Scientist: The target is an Rx N-terminal domain-containing protein from Solanoideae, possibly just one domain of it.

Target sequence: MAYGAITCLMRTIHQSMELTGCDLQPFYEKLECLRAILEKPWKATDDVEALTSLEAEITELAYSAEDMIDLVSSKVFIAQNVEERSRSMWELLFVLEQALECIDSTMKQWMATSYRMKDLKVQTYLLPVYLNML

Starting minibinder sequence: SAEGEAFERLVEVGAKYGMTREAAERLRASVKRVVAENPDDMERVKELGFLLLIEAVKAIPGLSEAQKERAVNATANSVVSIIRNLFRQL

Modelled complex:
Amino acid sequence: MAYGAITCLMRTIHQSMELTGCDLQPFYEKLECLRAILEKPWKATDDVEALTSLEAEITELAYSAEDMIDLVSSKVFIAQNVEERSRSMWELLFVLEQALECIDSTMKQWMATSYRMKDLKVQTYLLPVYLNML
Amino acid sequence: SAEGEAFERLVEVGAKYGMTREAAERLRASVKRVVAENPDDMERVKELGFLLLIEAVKAIPGLSEAQKERAVNATANSVVSIIRNLFRQL
């Protein structure tokens, strides 16, 4: 569910790069790292209700982000002059920063819920990989 | 800090177009002022931030109009990050 939603968002960002010519690769790569975190298998001791709720929130944030990115990417594409294009690209970056911030915040809650007190070694490993993506 | 990391990215990318670290510092200071003066108005900060970036790029000597556009687009990500991180600190 959340894994697939992030995958769709990553595809939308890739398509936006092709349409607008903006370098959105850092956002794509950050999402790729966040998606990888969701590959952790659930254990019998996991709080299934809490994890399911957080994944639903990530899913909703990803779909909402896609809609906003599509809208603003079309503004970049149809811009009639340099100033209009630059302004729309500026707006696109704000949309992406906002979206990734919300998803990242919710993902941190997912990680805390999934890795709480049970596997500090896994948290130590995954967090540095995430921080070193860029 | 996240804002400081975004600033260092601005310096690195801006240098490719001739933006000095001093010019990047002036842009950073102006952005901080705009955020501080408009703490509840992200839309106003977004508009003023764009204009500040445009003026900073215009101040770089020797750029063609096409190079100015590329410089704006190349540095915009870092400036957006600075603004977003400053709001997070509020």

Colleague: All structures and binding changes here are computed predictions, not experimental observations.

Scientist: What does Q to E at binder position 89 do?

Colleague: It is expected to reduce affinity, so the starting design remains the parent. Neither side chain at this helix 4 position keeps a contact with the target. Binder R84 loses its hydrogen bond to target Q98, which suggests an indirect effect.

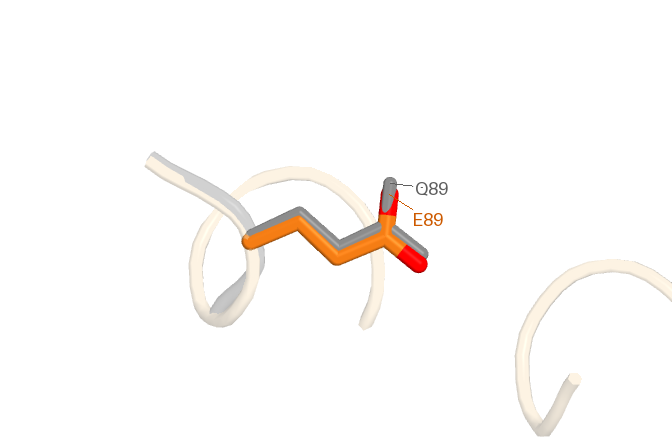
Q to E at position 89, with the old binder overlaid on the new pose; close-ups show old side chains in gray, new ones in orange and any target residues in blue. The close-ups each come from a single predicted structure, whose polar contacts are dashed; the text follows the consensus of the predictions, so the two can differ.

Scientist: What about A to S at position 76 with N to F at position 77?

Colleague: The pair is expected to enhance affinity greatly, and this mutant becomes the parent. On helix 4, N77 lies against target F27, whereas F77 reaches target L24, L93 and E97. Position 76 loosens its contact with target W90. Elsewhere, binder R9 gains a salt bridge to target D23, and binder N73 a hydrogen bond to target S86. An aromatic ring plausibly suits those leucines, though neither mutation is isolated.

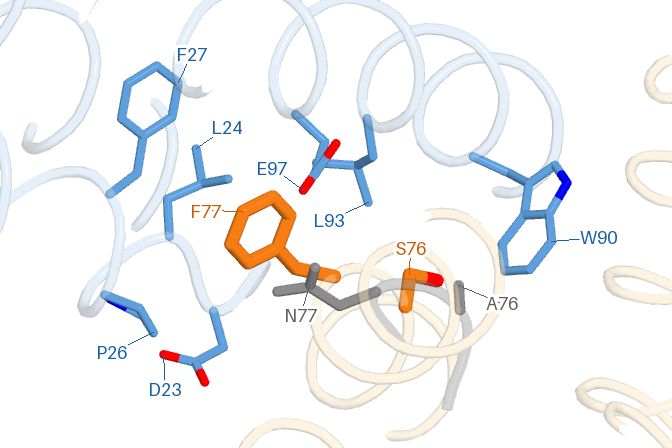
A to S at position 76 and N to F at position 77, with target L24, F27, W90, L93 and E97.

Scientist: And G to D at position 49 with E to P at position 69?

Colleague: Predicted affinity is about the same, and the parent stays. On helix 3, D49 rests against target W90, which glycine only grazes. On helix 4, P69 keeps the contact with target V82 but gives up the salt bridge to target R85. Gain and loss may cancel.

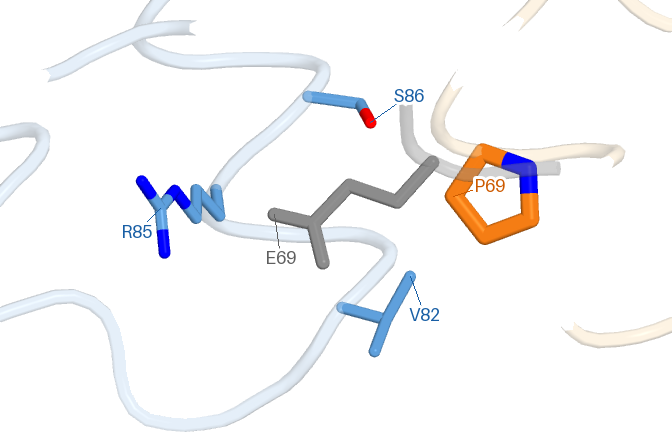
E to P at position 69, with target V82, R85 and S86.

Scientist: How does R to H at position 9, in helix 1, fare?

Colleague: Reduced affinity is expected, so R9 stays. Arginine pairs with D23 and lies against P26 on the target, while histidine holds neither, probably because it is shorter and mostly uncharged. Binder F77 also loses contact with target L24 and E97.

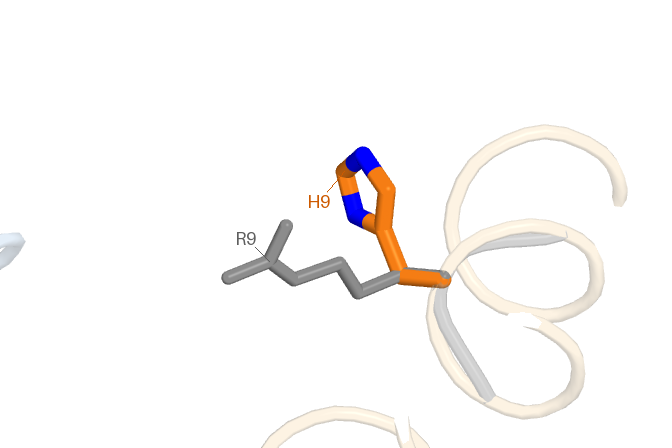
R to H at position 9, with the old binder overlaid on the new pose.

Scientist: Suppose F to S at position 77 comes with I to S at position 83?

Colleague: That is expected to reduce affinity sharply. In the parent, F77 covers target L24, L93 and E97, and I83 meets target W90 and F94. The small, polar serines hardly reach this surface. A new hydrogen bond from binder S81 to target E97 apparently cannot replace the lost hydrophobic packing.

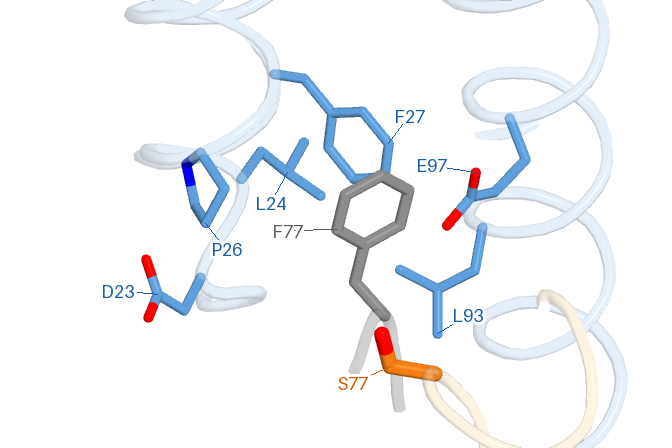
F to S at position 77, with target L24, L93 and E97.

Scientist: What follows from R to W at position 9 and V to T at position 72?

Colleague: A large reduction in affinity is expected. Tryptophan cannot make R9's salt bridge to target D23, while V72, on helix 4, only skims target S86 to begin with. The mutant cannot be placed reliably on the target, so its contacts offer no explanation.

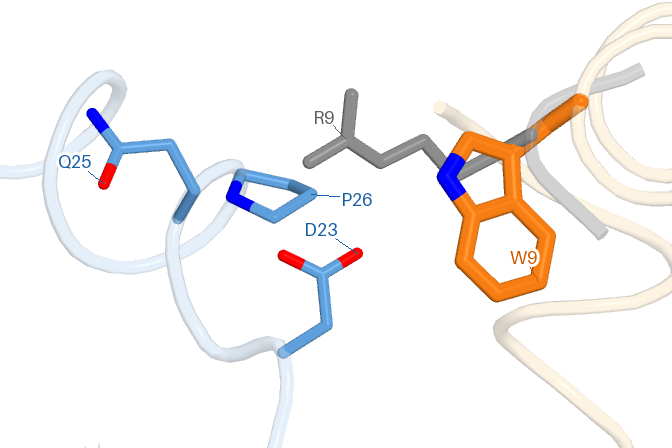
R to W at position 9, overlaid on the parent's pose, with target D23, Q25 and P26.

Scientist: And K to Y at position 46 with I to M at position 83?

Colleague: These are expected to reduce affinity substantially. The parent's K46, on helix 3, makes a backbone hydrogen bond with target W90, and both K46 and I83 touch target F94. The new shapes may fit that aromatic patch poorly, but the mutant's pose is too uncertain to tell.

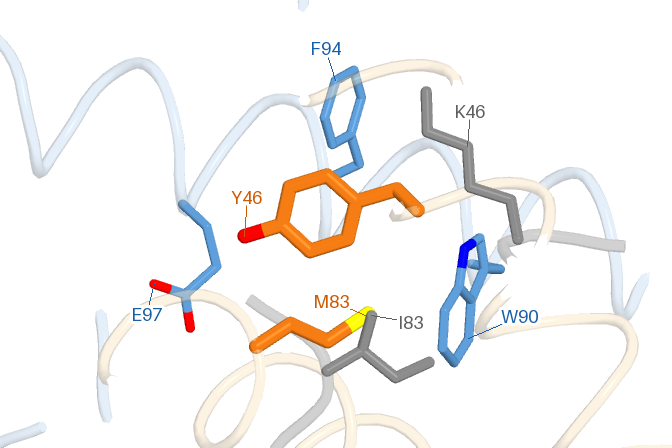
K to Y at position 46 and I to M at position 83, with target W90, F94 and E97.

Scientist: What does N to W at position 73 do?

Colleague: On this parent, it is expected to reduce affinity greatly. Asparagine hydrogen-bonds to target S86 and the backbone of target T20. Tryptophan trades those bonds for contacts with target C22, L24, M89 and L93. Meanwhile, binder R9 loses target D23 and P26, and binder F77 loses target E97, so the ring may settle where it disturbs other contacts.

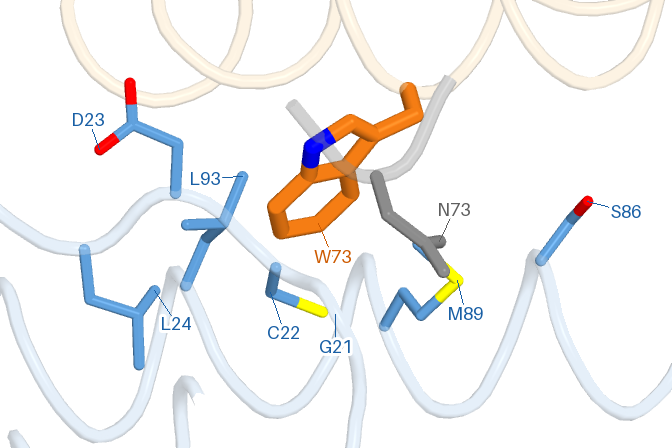
N to W at position 73, with target C22, L24, S86, M89 and L93.

Scientist: How about S to A at position 76 with F to S at position 77?

Colleague: Expected affinity falls steeply. Alanine regains contact with target W90, but S77 keeps only target L93, and binder R9 loses its salt bridge. Both mutants carrying S77 fare poorly, which points to the value of the ring, although each has a second mutation.

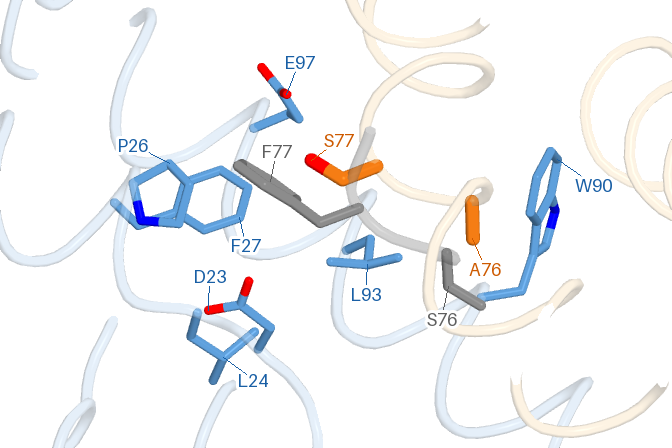
S to A at position 76 and F to S at position 77, with target L24, W90, L93 and E97.

Scientist: And S to F at position 76 with R to N at position 84?

Colleague: Affinity is expected to be essentially unchanged, and the parent is kept. The pose shifts, however. F76 meets target M89 and W90, while N84 leaves arginine's partners, target F94, E97 and Q98, and hydrogen-bonds to the backbone of target L131. Binder E47 loses its salt bridge to target R87. A similar outcome can thus conceal a different interface.

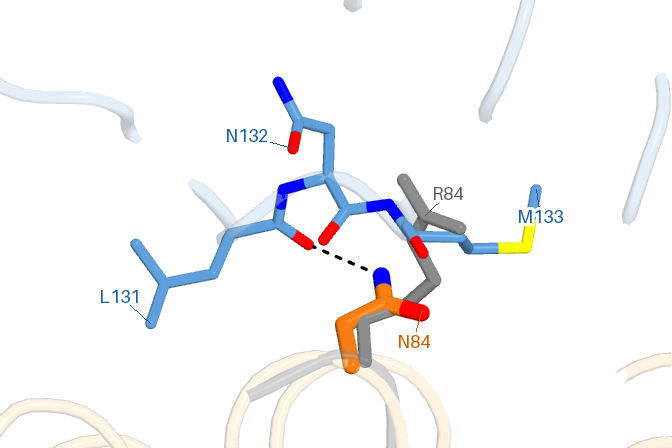
R to N at position 84, with the old binder overlaid on the new pose, beside target L131, N132 and M133.

Scientist: What about K to H at position 46 with R to I at position 84?

Colleague: Together they are expected to reduce affinity markedly. They remove two long, positive side chains that touch target F94, one of which also pairs with target E97. That loss may matter, but there is no dependable pose for the mutant to confirm it.

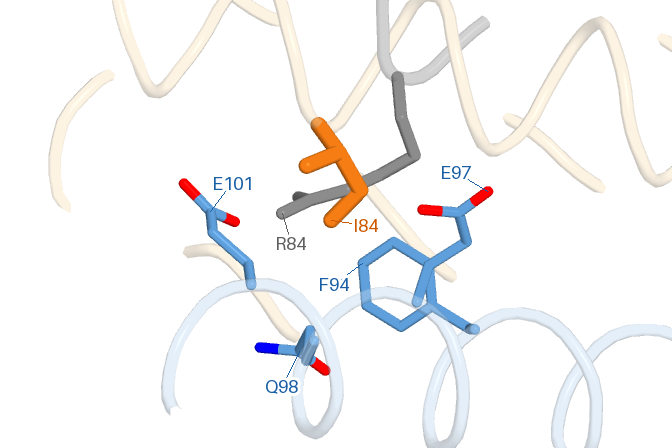
R to I at position 84, with target F94, E97, Q98 and E101.

Scientist: What happens with L to Q at position 51, in helix 3?

Colleague: Here it is expected to reduce affinity, so the parent keeps L51. Leucine only brushes target R87, and glutamine has no lasting target contact. Binder R9 loses target D23 and P26, and binder F77 loses target L24, but the local contacts do not explain why.

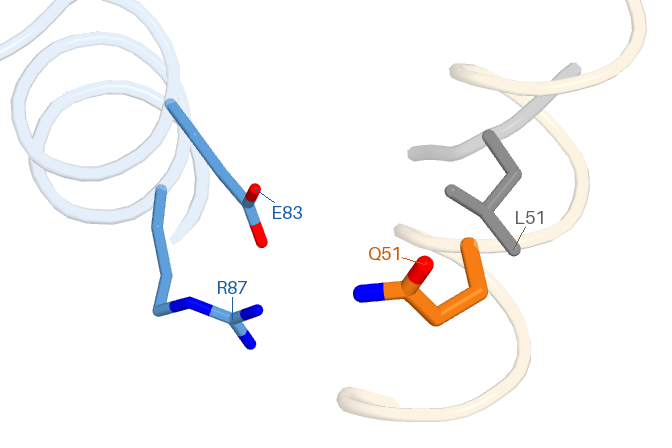
L to Q at position 51, with target E83 and R87.

Scientist: And R to M at position 84 alone?

Colleague: Greatly reduced affinity is expected. Methionine still lies against target F94 and E97, but cannot form arginine's salt bridge to E97, and the hydrogen bond to target Q98 disappears. Binder R9 and F77 also lose contacts. In this pose, the site seems to need a charged, hydrogen-bonding tip as well as length.

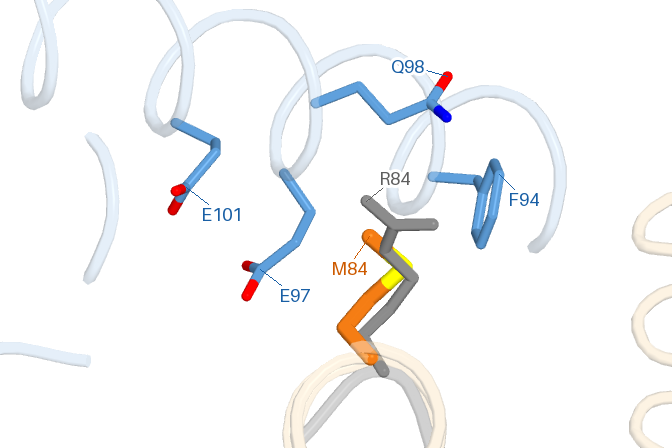
R to M at position 84, with target F94, E97, Q98 and E101.

Scientist: What if N to W at position 73 comes with S to A at position 76?

Colleague: This is expected to enhance affinity, and the mutant becomes the parent. W73 now touches target T20, C22, V76, R85, S86 and M89 and, like asparagine, hydrogen-bonds to S86. Binder A76 sits against target M89 and W90. Since W73 fares poorly beside serine, alanine one helical turn away probably lets the ring seat differently.

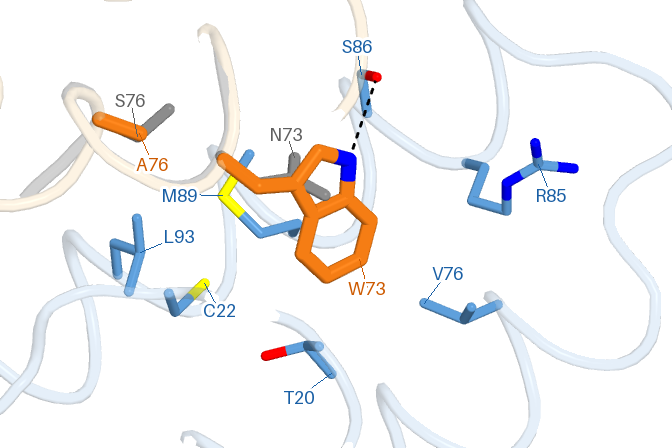
N to W at position 73 and S to A at position 76, with target T20, C22, V76, R85, S86 and M89.

Scientist: How does I to A at position 83 turn out?

Colleague: It is expected to reduce affinity severely, and I83 stays. Isoleucine spans target W90 and F94, whereas the alanine mutant has no trustworthy pose. A lone methyl group is probably too small to fill the space against those rings.

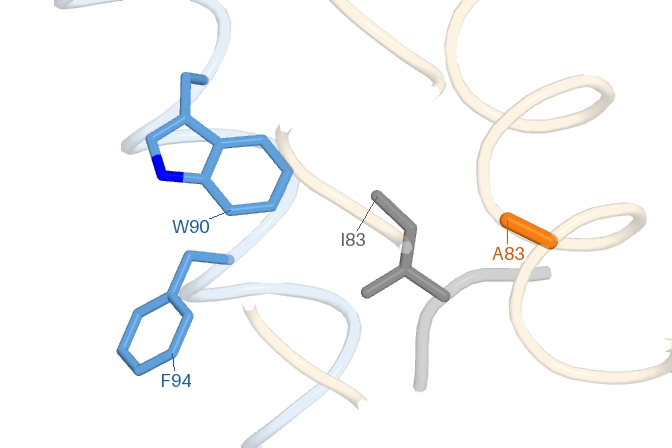
I to A at position 83, with target W90 and F94.

Scientist: And L to Q at position 51 on the current parent?

Colleague: Now enhanced affinity is expected, and Q51 joins the parent. Leucine again just grazes target R87, and glutamine makes no persistent contact. New packing appears elsewhere: binder R9, W73 and R84 meet target D23, K75 and Q98, respectively. The effect looks indirect and depends on the surrounding sequence.

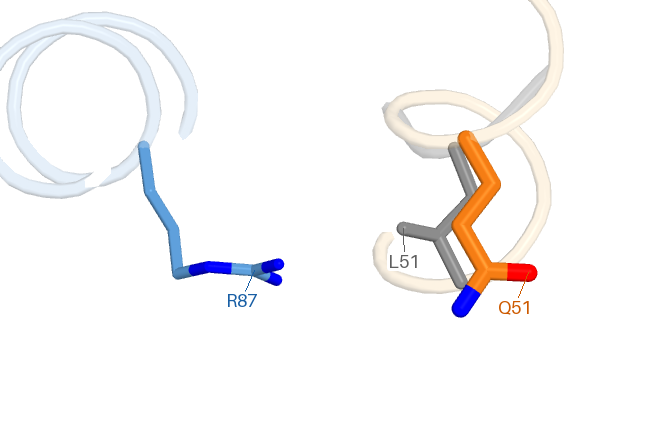
L to Q at position 51, with target R87.

Scientist: What about A to W at position 76 with V to L at position 80?

Colleague: The pair is expected to reduce affinity greatly. In the parent, A76 abuts target M89, and V80 nestles among target W90, L93, F94 and E97. Larger side chains may crowd this face of helix 4, though the mutant's placement is too doubtful to show it.

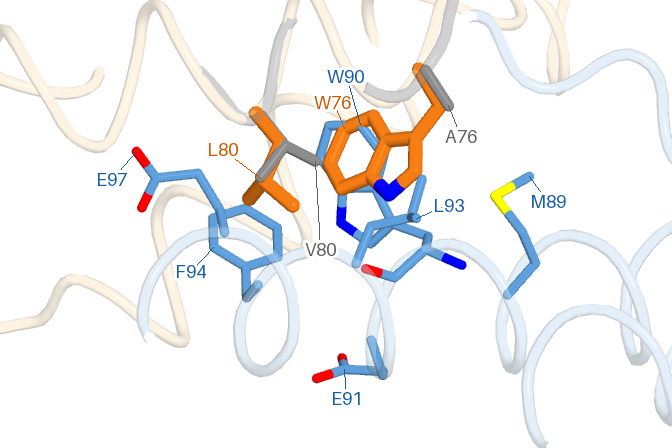
A to W at position 76 and V to L at position 80, overlaid on the parent's pose, with target M89, W90, L93 and F94.

Scientist: And V to F at both positions 79 and 80?

Colleague: Predicted affinity drops far below the parent's. The rings touch the same target residues as the valines: W90 from position 79, and W90, L93, F94 and E97 from position 80. Binder R9, however, loses target D23 and P26. The extra bulk may nudge the binder out of position.

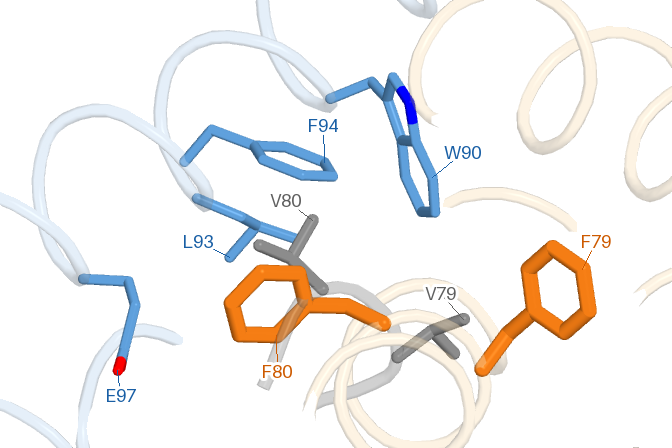
V to F at positions 79 and 80, with target W90, L93, F94 and E97.

Scientist: What does W to N at position 73 do?

Colleague: It is expected to reduce affinity sharply, so W73 stays. Asparagine only skims target T20, C22, S86 and M89, losing the ring's broad packing and its hydrogen bond. Binder R9 again lets go of target D23. With A76 in place, the tryptophan itself appears important.

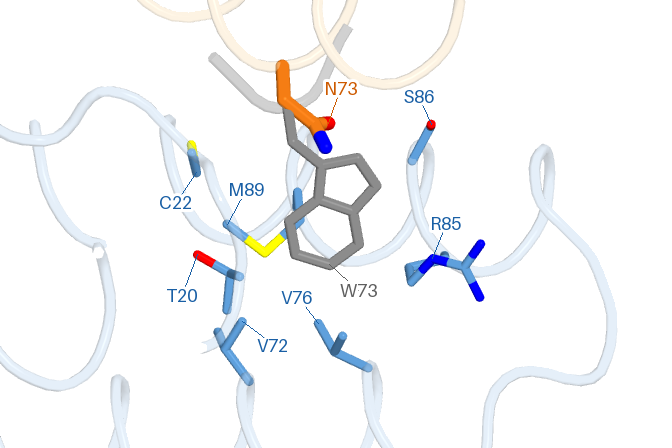
W to N at position 73, with target T20, C22, V76, R85, S86 and M89.

Scientist: Which design is best overall?

Colleague: The one carrying L to Q at position 51, N to W at position 73 and N to F at position 77, with position 76 back at alanine. Together, these mutations are expected to enhance affinity greatly over the start.

Its sequence: SAEGEAFERLVEVGAKYGMTREAAERLRASVKRVVAENPDDMERVKELGFQLLIEAVKAIPGLSEAQKERAVWATAFSVVSIIRNLFRQL

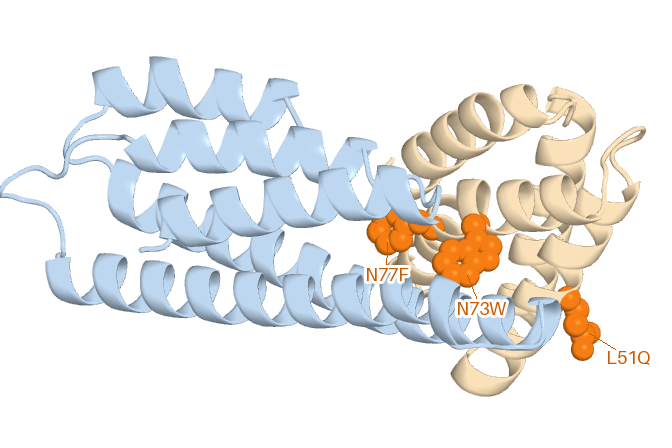
The whole final complex, with the target pale blue, the binder pale orange and side chains that differ from the start as orange spheres.

Scientist: So what does this target want from a binder?

Colleague: The predictions favor a hydrophobic helix face against target M89, W90, L93 and F94. On binder helix 4, that means tryptophan at 73 paired with alanine at 76, an aromatic ring at 77, compact valines at 79 and 80, and isoleucine at 83. From helix 3, binder K46, F50 and L53 also engage target W90.

Around that core, they favor complementary charges: binder R9 with target D23, binder R84 and R88 with target E97, and binder E47 with target R87. Glutamine at binder position 51 is favored only in the design that has W73 and A76. They disfavor shrinking binder residues 77 or 83, enlarging 80 together with 76 or 79, and removing the positive charge at 9 or, in this pose, at 84.